# Nanobody substitutions against the GAE domain of AP-1 gamma-like 2

The target is the GAE domain of human AP-1 complex subunit gamma-like 2.

Target sequence: APIPDLKVFEREGVQLNLSFIRPPENPALLLITITATNFSEGDVTHFICQAAVPKSLQLQLQAPSGNTVPARGGLPITQLFRILNPNKAPLRLKLRLTYDHFHQSVQEIFEVNNLP

Starting nanobody, numbered sequentially along the chain: EVQLLESGGGEVQPGGSLRLSCAASGFTVSKYYMSWYRQAPGKQREWVSTIKPDGSTKYAESVKGRFTISRDNAKNTLYLQMSSLRAEDTAVYYCAAFEISSSGGSGGGVFTDIYWGQGTLVTVKP

Predicted complex (target, then binder):
């Protein structure tokens, strides 16, 4: 069955969505695609998403599609996270988002709830 | 065990100055991203300033030019020098620490868990 997406962040029209794939050929692997969208009136620039998982898990971030999300629903940023969890430990994910928006620096840190 | 202990809060008149301190134990402050956050009553916690391991600093626009973040590696202590204080600076100020590894790939980094202090109250009288 498909795993539902999670909307995990919203600030002044900037949103972050997570989508999930568990490849059947590697049950220890979870693939997370983050998608950053911007429905506000100002561009998002210098966008960086960083992540933390517990020591029992392995996390690798692939390069994002870009670092800018133009205003009014411009082209989103996507980025793939690979999480290897061979011991079926509890899945926990914390995200740090940094970007410029309306000429201000934003630095937000939060834990993602309800991971599949 | 990691601990962060803030101090230096208090009441001050508008235009005044205070220096906040955050004494760290269980890790070396120079290896961590060290930040100040603040939370006013009824509002979300907001970022104030960060000093990176390489010593570079960033500030929220609302405090730029008035606040200075610094650290003393010998004392393992983070500071926030606040000047030209305004009523809107009234908040509980929190010290936060985390480490970022460059080995997480080309898209950013992997950071460790986040440690928070207990907070210290700054009140700027109207």
């Amino acid at each position: 069955a498909p795993i539902p997406d999670l909307k995990v962040f919203e600030r002044e029209g900037v949103q972050l969505n997570l989508s999930f794939i568990r490849p059947p050929e590697n049950p220890a692997l979870l693939l997370i695609t983050i998608t950053a969208t911007n429905f506000s009136e100002g561009d998002v620039t210098h966008f960086i998403c960083q992540a933390a998982v517990p020591k029992s898990l392995q996390l690798q971030l692939q390069a994002p599609s870009g670092n800018t999300v133009p205003a009014r629903g411009g082209l989103p940023i996507t980025q793939l996270f690979r999480i290897l969890n061979p011991n079926k430990a509890p899945l926990r994910l914390k995200l740090r988002l940094t970007y410029d928006h309306f000429h201000q620096s934003v630095q937000e840190i939060f834990e993602v709830n309800n991971l599949p | 065990e990691v601990q962060l202990l803030e101090s230096g809060g208090g009441e001050v008149q508008p235009g005044g100055s205070l220096r906040l301190s955050c004494a760290a134990s269980g890790f070396t402050v120079s290896k961590y991203y060290m930040s100040w956050y603040r939370q006013a009553p009824g509002k979300q916690r907001e970022w104030v300033s960060t000093i990176k391991p390489d010593g570079s600093t960033k500030y929220a626009e609302s405090v730029k030019g008035r606040f200075t973040i610094s650290r003393d590696n010998a004392k393992n202590t983070l500071y926030l020098q606040m000047s030209s204080l305004r009523a809107e600076d009234t908040a509980v100020y929190y010290c936060a620490a985390f480490e970022i590894s460059s080995s997480g790939g080309s898209g950013g980094g992997v950071f460790t868990d986040i440690y928070w202090g207990q907070g210290t109250l700054v009140t700027v009288k109207p």

Every structure here, and every statement about binding, comes from a computed prediction rather than a measurement.

## The CDR3 loop

With the starting nanobody as the template (the best design so far), what does V110N/F111P in CDR3 do?

Result: Predicted affinity falls, and the template stays. Two hydrophobic side chains give way to a polar amide and a rigid proline. Neither nanobody can be placed reliably on the target, so no contact explains the difference.

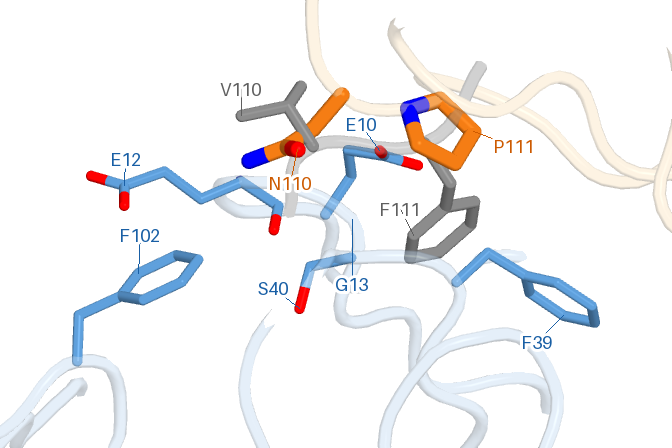
V110N/F111P near target E10, E12, F39 and F102, with the old binder overlaid on the new pose; old side chains are gray, new ones orange and target residues blue. Throughout, dashed lines are the polar contacts of just the one model drawn; the text goes by what most predictions agree on, which may be fewer bonds.

How does the CDR3 mutant S106L/G108L compare with the template?

Result: Its predicted affinity falls, so it is set aside. The leucines add hydrophobic bulk to a flexible run of serines and glycines, but the binding mode remains uncertain and the cause cannot be traced.

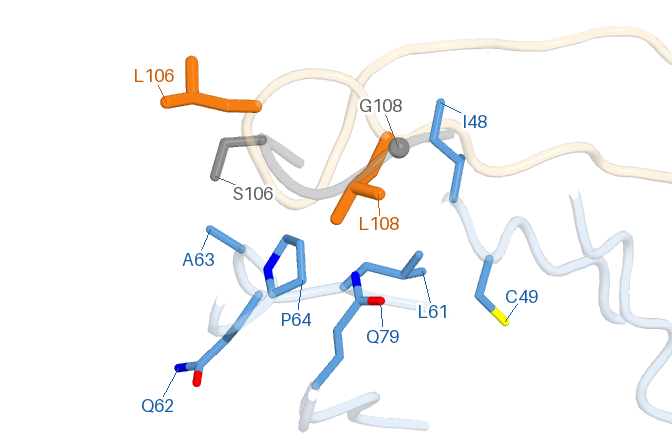
S106L/G108L with target I48, C49, L61 to P64 and Q79.

What follows from F98Y/F111D, on opposite sides of CDR3?

Result: Predicted affinity falls again. Binder position 98 gains a hydroxyl, and 111 trades an aromatic ring for a negative charge. There is no dependable pose to interpret, and the starting design remains the template.

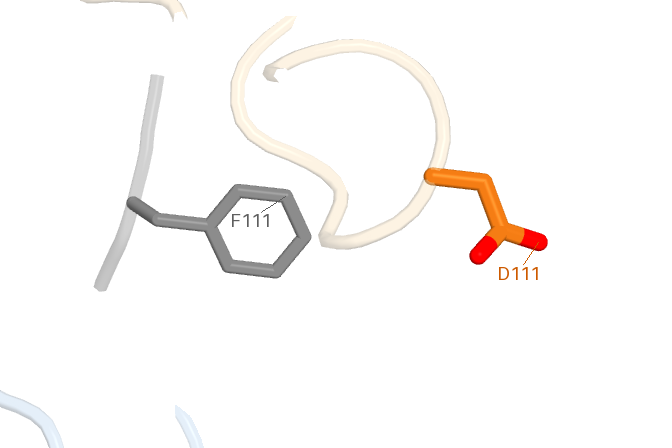
F111D, with the old binder overlaid on the new pose and no target residue near enough to draw.

What happens with F98A/F111W at the same positions?

Result: The pair lowers predicted affinity and is dropped. It removes the ring at binder position 98 and enlarges the one at 111, and where either side chain meets the target is still unresolved.

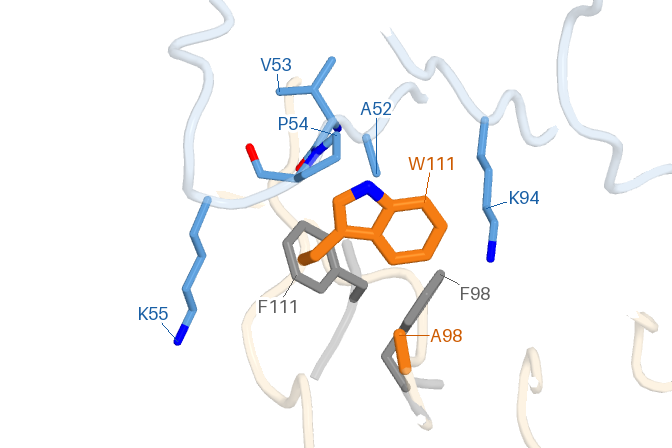
F98A/F111W near target A52 to K55 and K94, with the old binder overlaid on the new pose.

How does F111L/I114V, toward the end of CDR3, fare?

Result: Predicted affinity rises, and this mutant becomes the template. The nanobody now has a well-defined pose. Binder L111 rests against target Q50, A51, A52 and R96, with a hydrogen bond between its backbone and that of A51. Binder V114 lies against target K94 and I109, and its backbone hydrogen-bonds to K94. Both side chains stay hydrophobic while shrinking, which may let the loop settle closer to the target's strands, though neither can be credited alone.

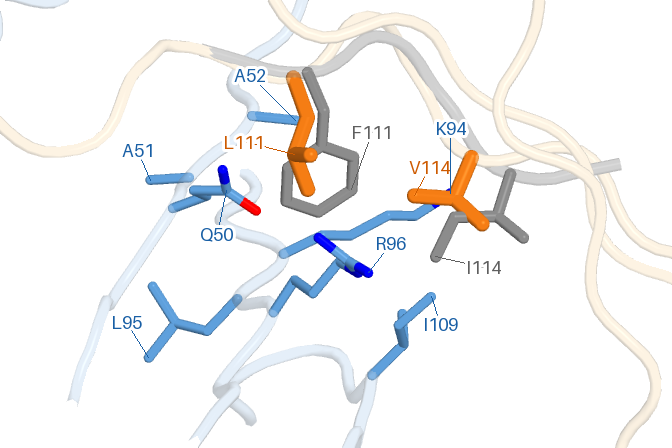
F111L/I114V with target Q50 to A52, K94 to R96 and I109.

What does V110E/L111M do to this template?

Result: Predicted affinity falls slightly, so V110 and L111 stay. Binder E110 touches target L59 as valine did, while M111 keeps leucine's contacts and also reaches target K94 and L95. Binder G104 and S106 lose hydrogen bonds to the target backbone around L61 and A63, although binder R45 gains one to target I109 and D113 meets target K94. A carboxylate beside a hydrophobic leucine may be part of the cost.

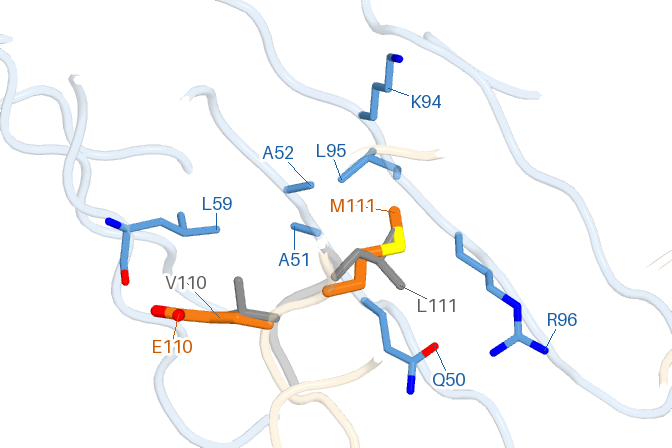
V110E/L111M with target Q50 to A52, L59 and K94 to R96.

## Around the glycine-rich stretch of CDR3

What is the effect of I100Q/G105V?

Result: Predicted affinity falls sharply, and the template stands. In the template, binder I100 leans on target Q50, and G105 grazes target Q60 and L61. The mutant has no reliable pose. Either the added polarity at 100 or a branched side chain restricting the backbone at 105 could be responsible.

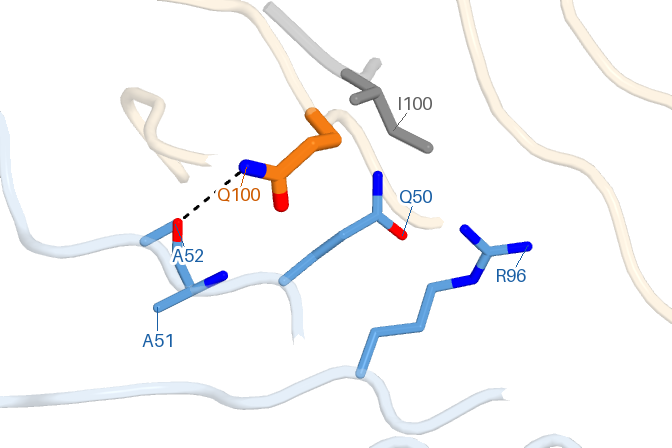
I100Q with target Q50, A51, A52 and R96.

Which way does G107P/G109R move the prediction?

Result: There is a large fall in predicted affinity, and neither substitution is kept. Binder G107 had a backbone hydrogen bond with target L61, and G109 brushed target Q50, A51 and L61. Now the pose is uncertain. Proline restricts the backbone and lacks an amide hydrogen, while arginine needs far more room than glycine, so either might dislodge the loop.

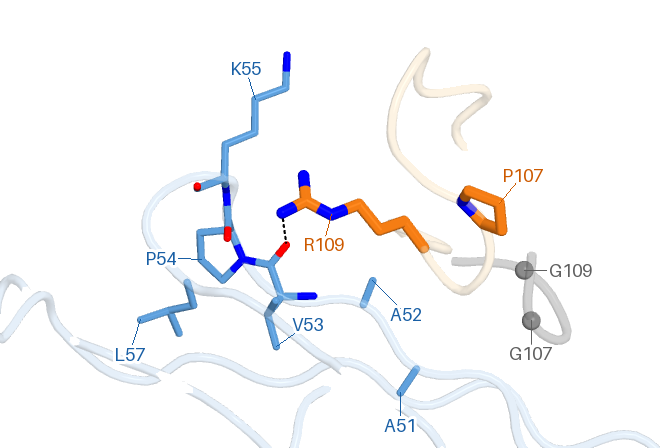
G107P/G109R near target A51 to K55 and L57, with the old binder overlaid on the new pose.

What about G104V/G105T, earlier in the same stretch?

Result: Predicted affinity falls steeply, leaving the template unchanged. Binder G104 had hydrogen-bonded to target L61, backbone to backbone, with G105 lightly touching target Q60 and L61. The mutant cannot be placed with confidence. Valine and threonine both branch next to the backbone and may prevent a turn that glycine permits.

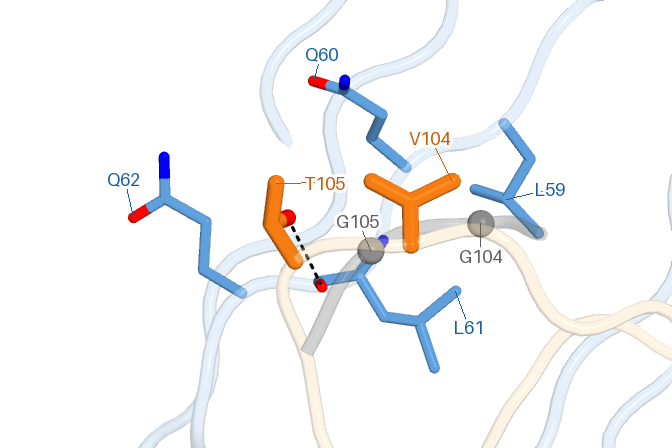
G104V/G105T with target L59, Q60, L61 and Q62.

## CDR1 and CDR3

What comes of Y33E/V110I, which pairs a CDR1 substitution with one in CDR3?

Result: Predicted affinity rises, and both join the template. Binder Y33 only skimmed target R96, whereas E33 forms a salt bridge with it. Binder I110 keeps valine's contact with target L59 and extends to L61. Matched charges and fuller hydrophobic packing are both plausible contributors. The gain comes even though binder S106 and G107 lose their hydrogen bonds to target A63 and L61, respectively.

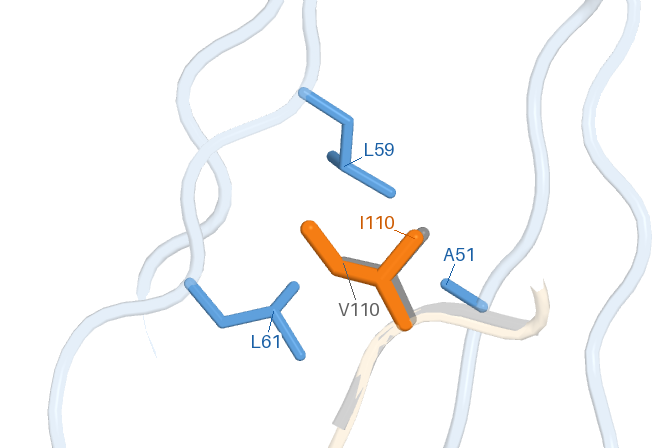
V110I with target A51, L59 and L61.

How does K31S/S102D, again in CDR1 and CDR3, turn out?

Result: Predicted affinity falls, and the mutant is passed over. Neither binder position has a lasting target contact before or after. Elsewhere, binder G107 gains a backbone hydrogen bond to target Q79 and D113 a salt bridge with target K55. The binder becomes more negative, but the contacts do not account for the fall.

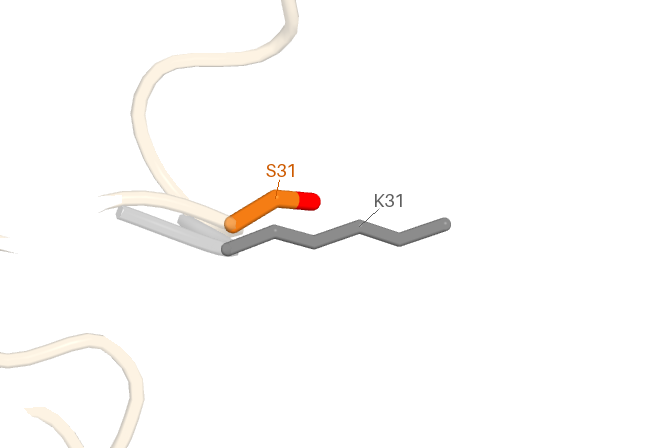
K31S, with no target residue near enough to draw.

What does I100F/I110N in CDR3 bring?

Result: Predicted affinity falls a long way, so both isoleucines stay. Binder F100 still meets target Q50, but N110 leaves target L59 and L61 and only grazes Q50. The pose shifts: binder S106 picks up contacts with target L59 and Q60, while L111 loses its backbone bond to target A51 and its packing against R96. Asparagine probably suits the leucine patch poorly, although the larger ring at 100 may contribute.

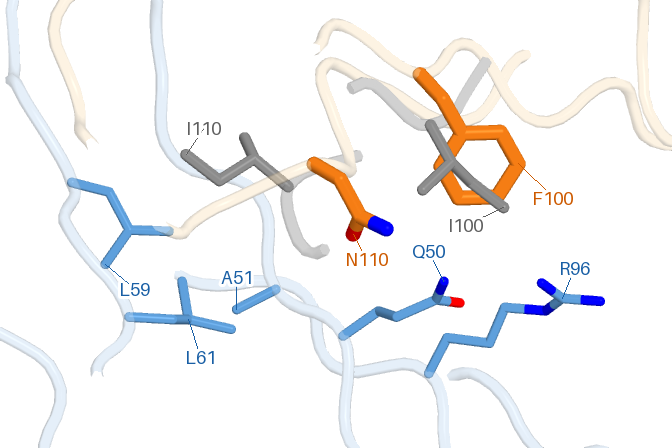
I100F/I110N with target Q50, A51, L59, L61 and R96.

Where does K31S/S101E, in CDR1 and CDR3, stand against the template?

Result: Predicted affinity falls, and the template holds. Neither the old nor the new residues touch the target consistently. Binder G107 gains a hydrogen bond to target Q79, but W47 loses its bond to target Q107, and I100 and L111 lose their packing on target Q50 and R96, respectively. The effect therefore looks indirect. Both mutants containing K31S fare worse, though neither isolates it.

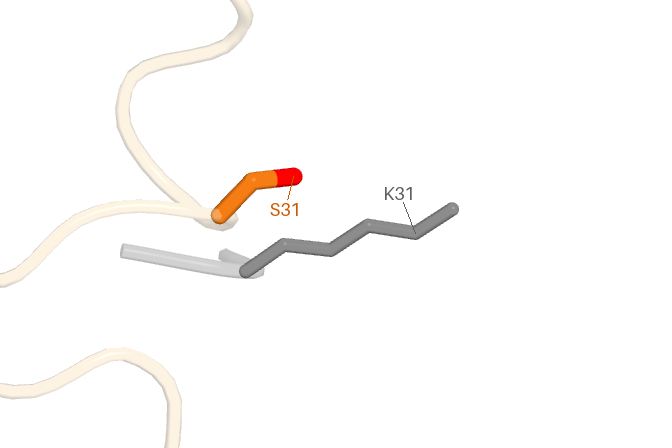
K31S, shown without target residues because none lies close enough.

What is the outcome of E99G/S102D, early in CDR3?

Result: Predicted affinity rises greatly, making this mutant the template. Neither binder position holds a steady target contact before or after, so direct contacts offer no explanation. Moving a negative charge along the loop and freeing the backbone at 99 might favor the bound shape. S102D also appeared in the poorer K31S/S102D mutant, but its partner differed, so the credit cannot go to E99G alone.

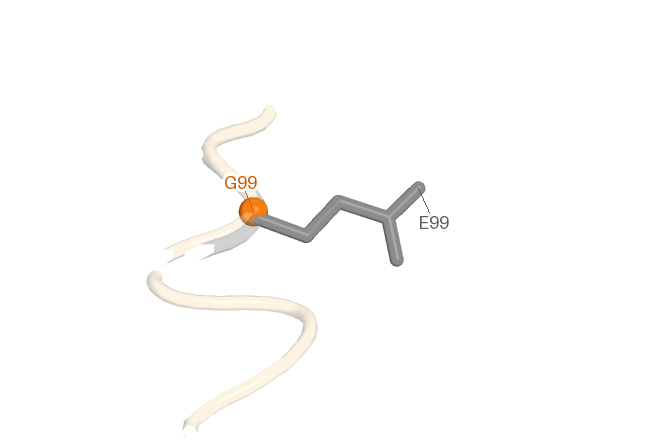
E99G, with no target residue within drawing range.

How does the template respond to S35D/S106Y, in CDR1 and CDR3?

Result: Predicted affinity falls, and both serines are retained. Binder S35 was in faint contact with target R96 and Q107, and D35 forms a salt bridge with R96. Binder S106 skimmed target A63, P64 and Q79, while Y106 lies along L61 to P64 and hydrogen-bonds to Q79. However, binder W47 loses its hydrogen bond to target Q107, K58 its salt bridge with target D100, and I100 its packing against target Q50. These losses appear to outweigh the local gains.

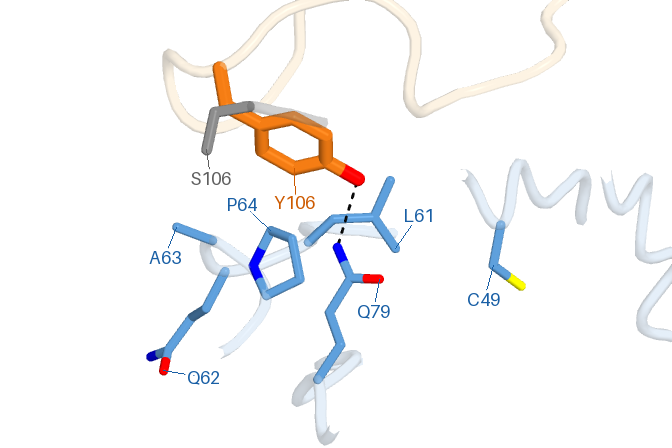
S106Y with target C49, L61 to P64 and Q79.

## CDR2 and CDR3

What happens when T50L/L111Y alters CDR2 and CDR3 together?

Result: Predicted affinity falls heavily, and the pair is discarded. In the template, binder T50 hydrogen-bonds to target Q107, and L111 fits against target Q50 to A52 and R96. The mutant has no trustworthy pose. Leucine lacks threonine's hydroxyl, and tyrosine may be too bulky at 111, but these effects cannot be separated.

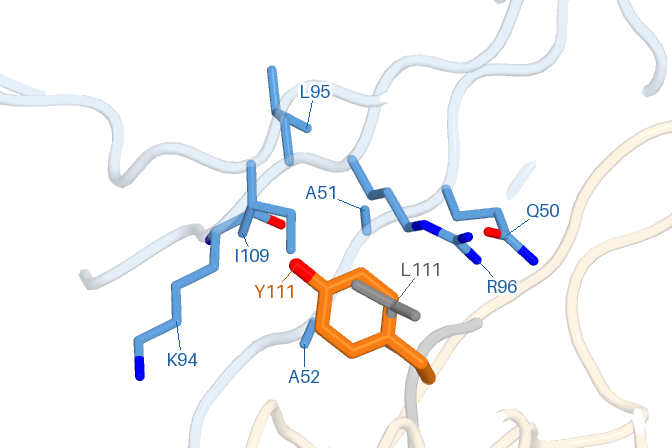
L111Y with target Q50 to A52, K94 to R96 and I109.

What does G108W/G109F do in CDR3?

Result: Predicted affinity falls markedly, so the glycines remain. They had only light contacts, binder G108 with target I48 and G109 with target C49 to A51 and L61. The mutant adopts a different pose, with W108 against target P54 and R92 and bonded through its backbone to K55, and F109 against target A52 to P54 and K94. The rings presumably do not fit the earlier arrangement.

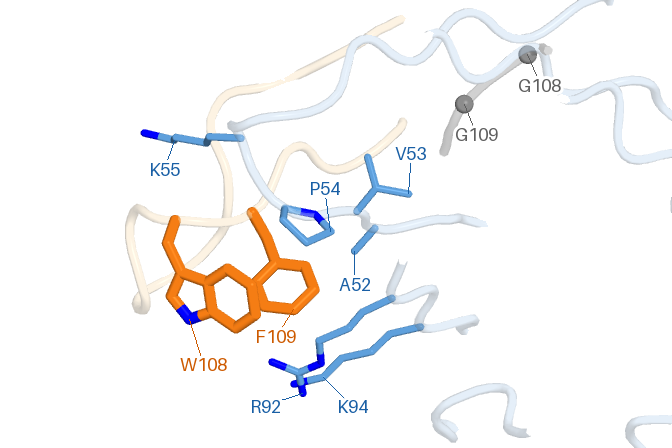
G108W/G109F near target A52 to K55, R92 and K94, with the old binder overlaid on the new pose.

## The whole interface

The best design carries Y33E/E99G/S102D/V110I/F111L/I114V. Its modelled interface is confident, and its predicted affinity is far above that of the starting nanobody.

Final sequence: EVQLLESGGGEVQPGGSLRLSCAASGFTVSKYEMSWYRQAPGKQREWVSTIKPDGSTKYAESVKGRFTISRDNAKNTLYLQMSSLRAEDTAVYYCAAFGISDSGGSGGGILTDVYWGQGTLVTVKP

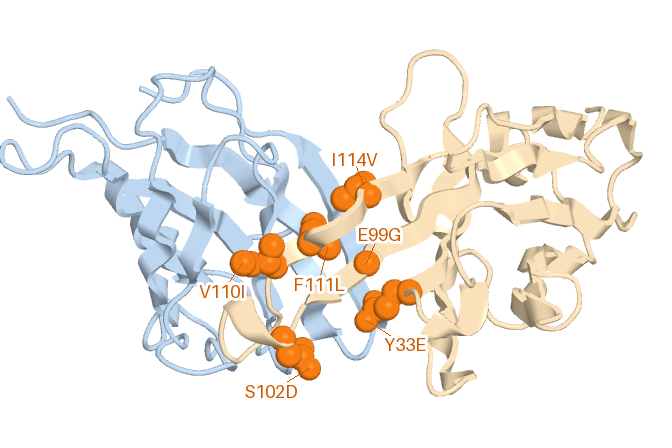
The final complex, with the target pale blue, the binder pale orange and the side chains that differ from the start as orange spheres.

The predictions favor medium-sized aliphatic side chains in CDR3: binder I110 on target L59 and L61, L111 on target Q50 to A52 and R96 with a backbone bond to A51, V114 on target K94 and I109, and I100 on target Q50. The binder's aromatic Y37, F98 and W116 also gather on target I109, with F98 reaching R96.

They favor complementary polar partners alongside this packing. Acidic binder E33 pairs with target R96, basic K58 pairs with target D100, and W47 and T50 hydrogen-bond to target Q107. Binder G99 and D102 are favored together despite having no steady target contact.

Since substitutions came in pairs, the things to avoid are inferences: polar or charged residues at binder position 110, aromatic rings, proline or aspartate at 111, and bulky or rigid replacements for the glycines between 104 and 109. The predictions also disfavor new contacts that come at the expense of those made by binder W47, K58, I100 and L111.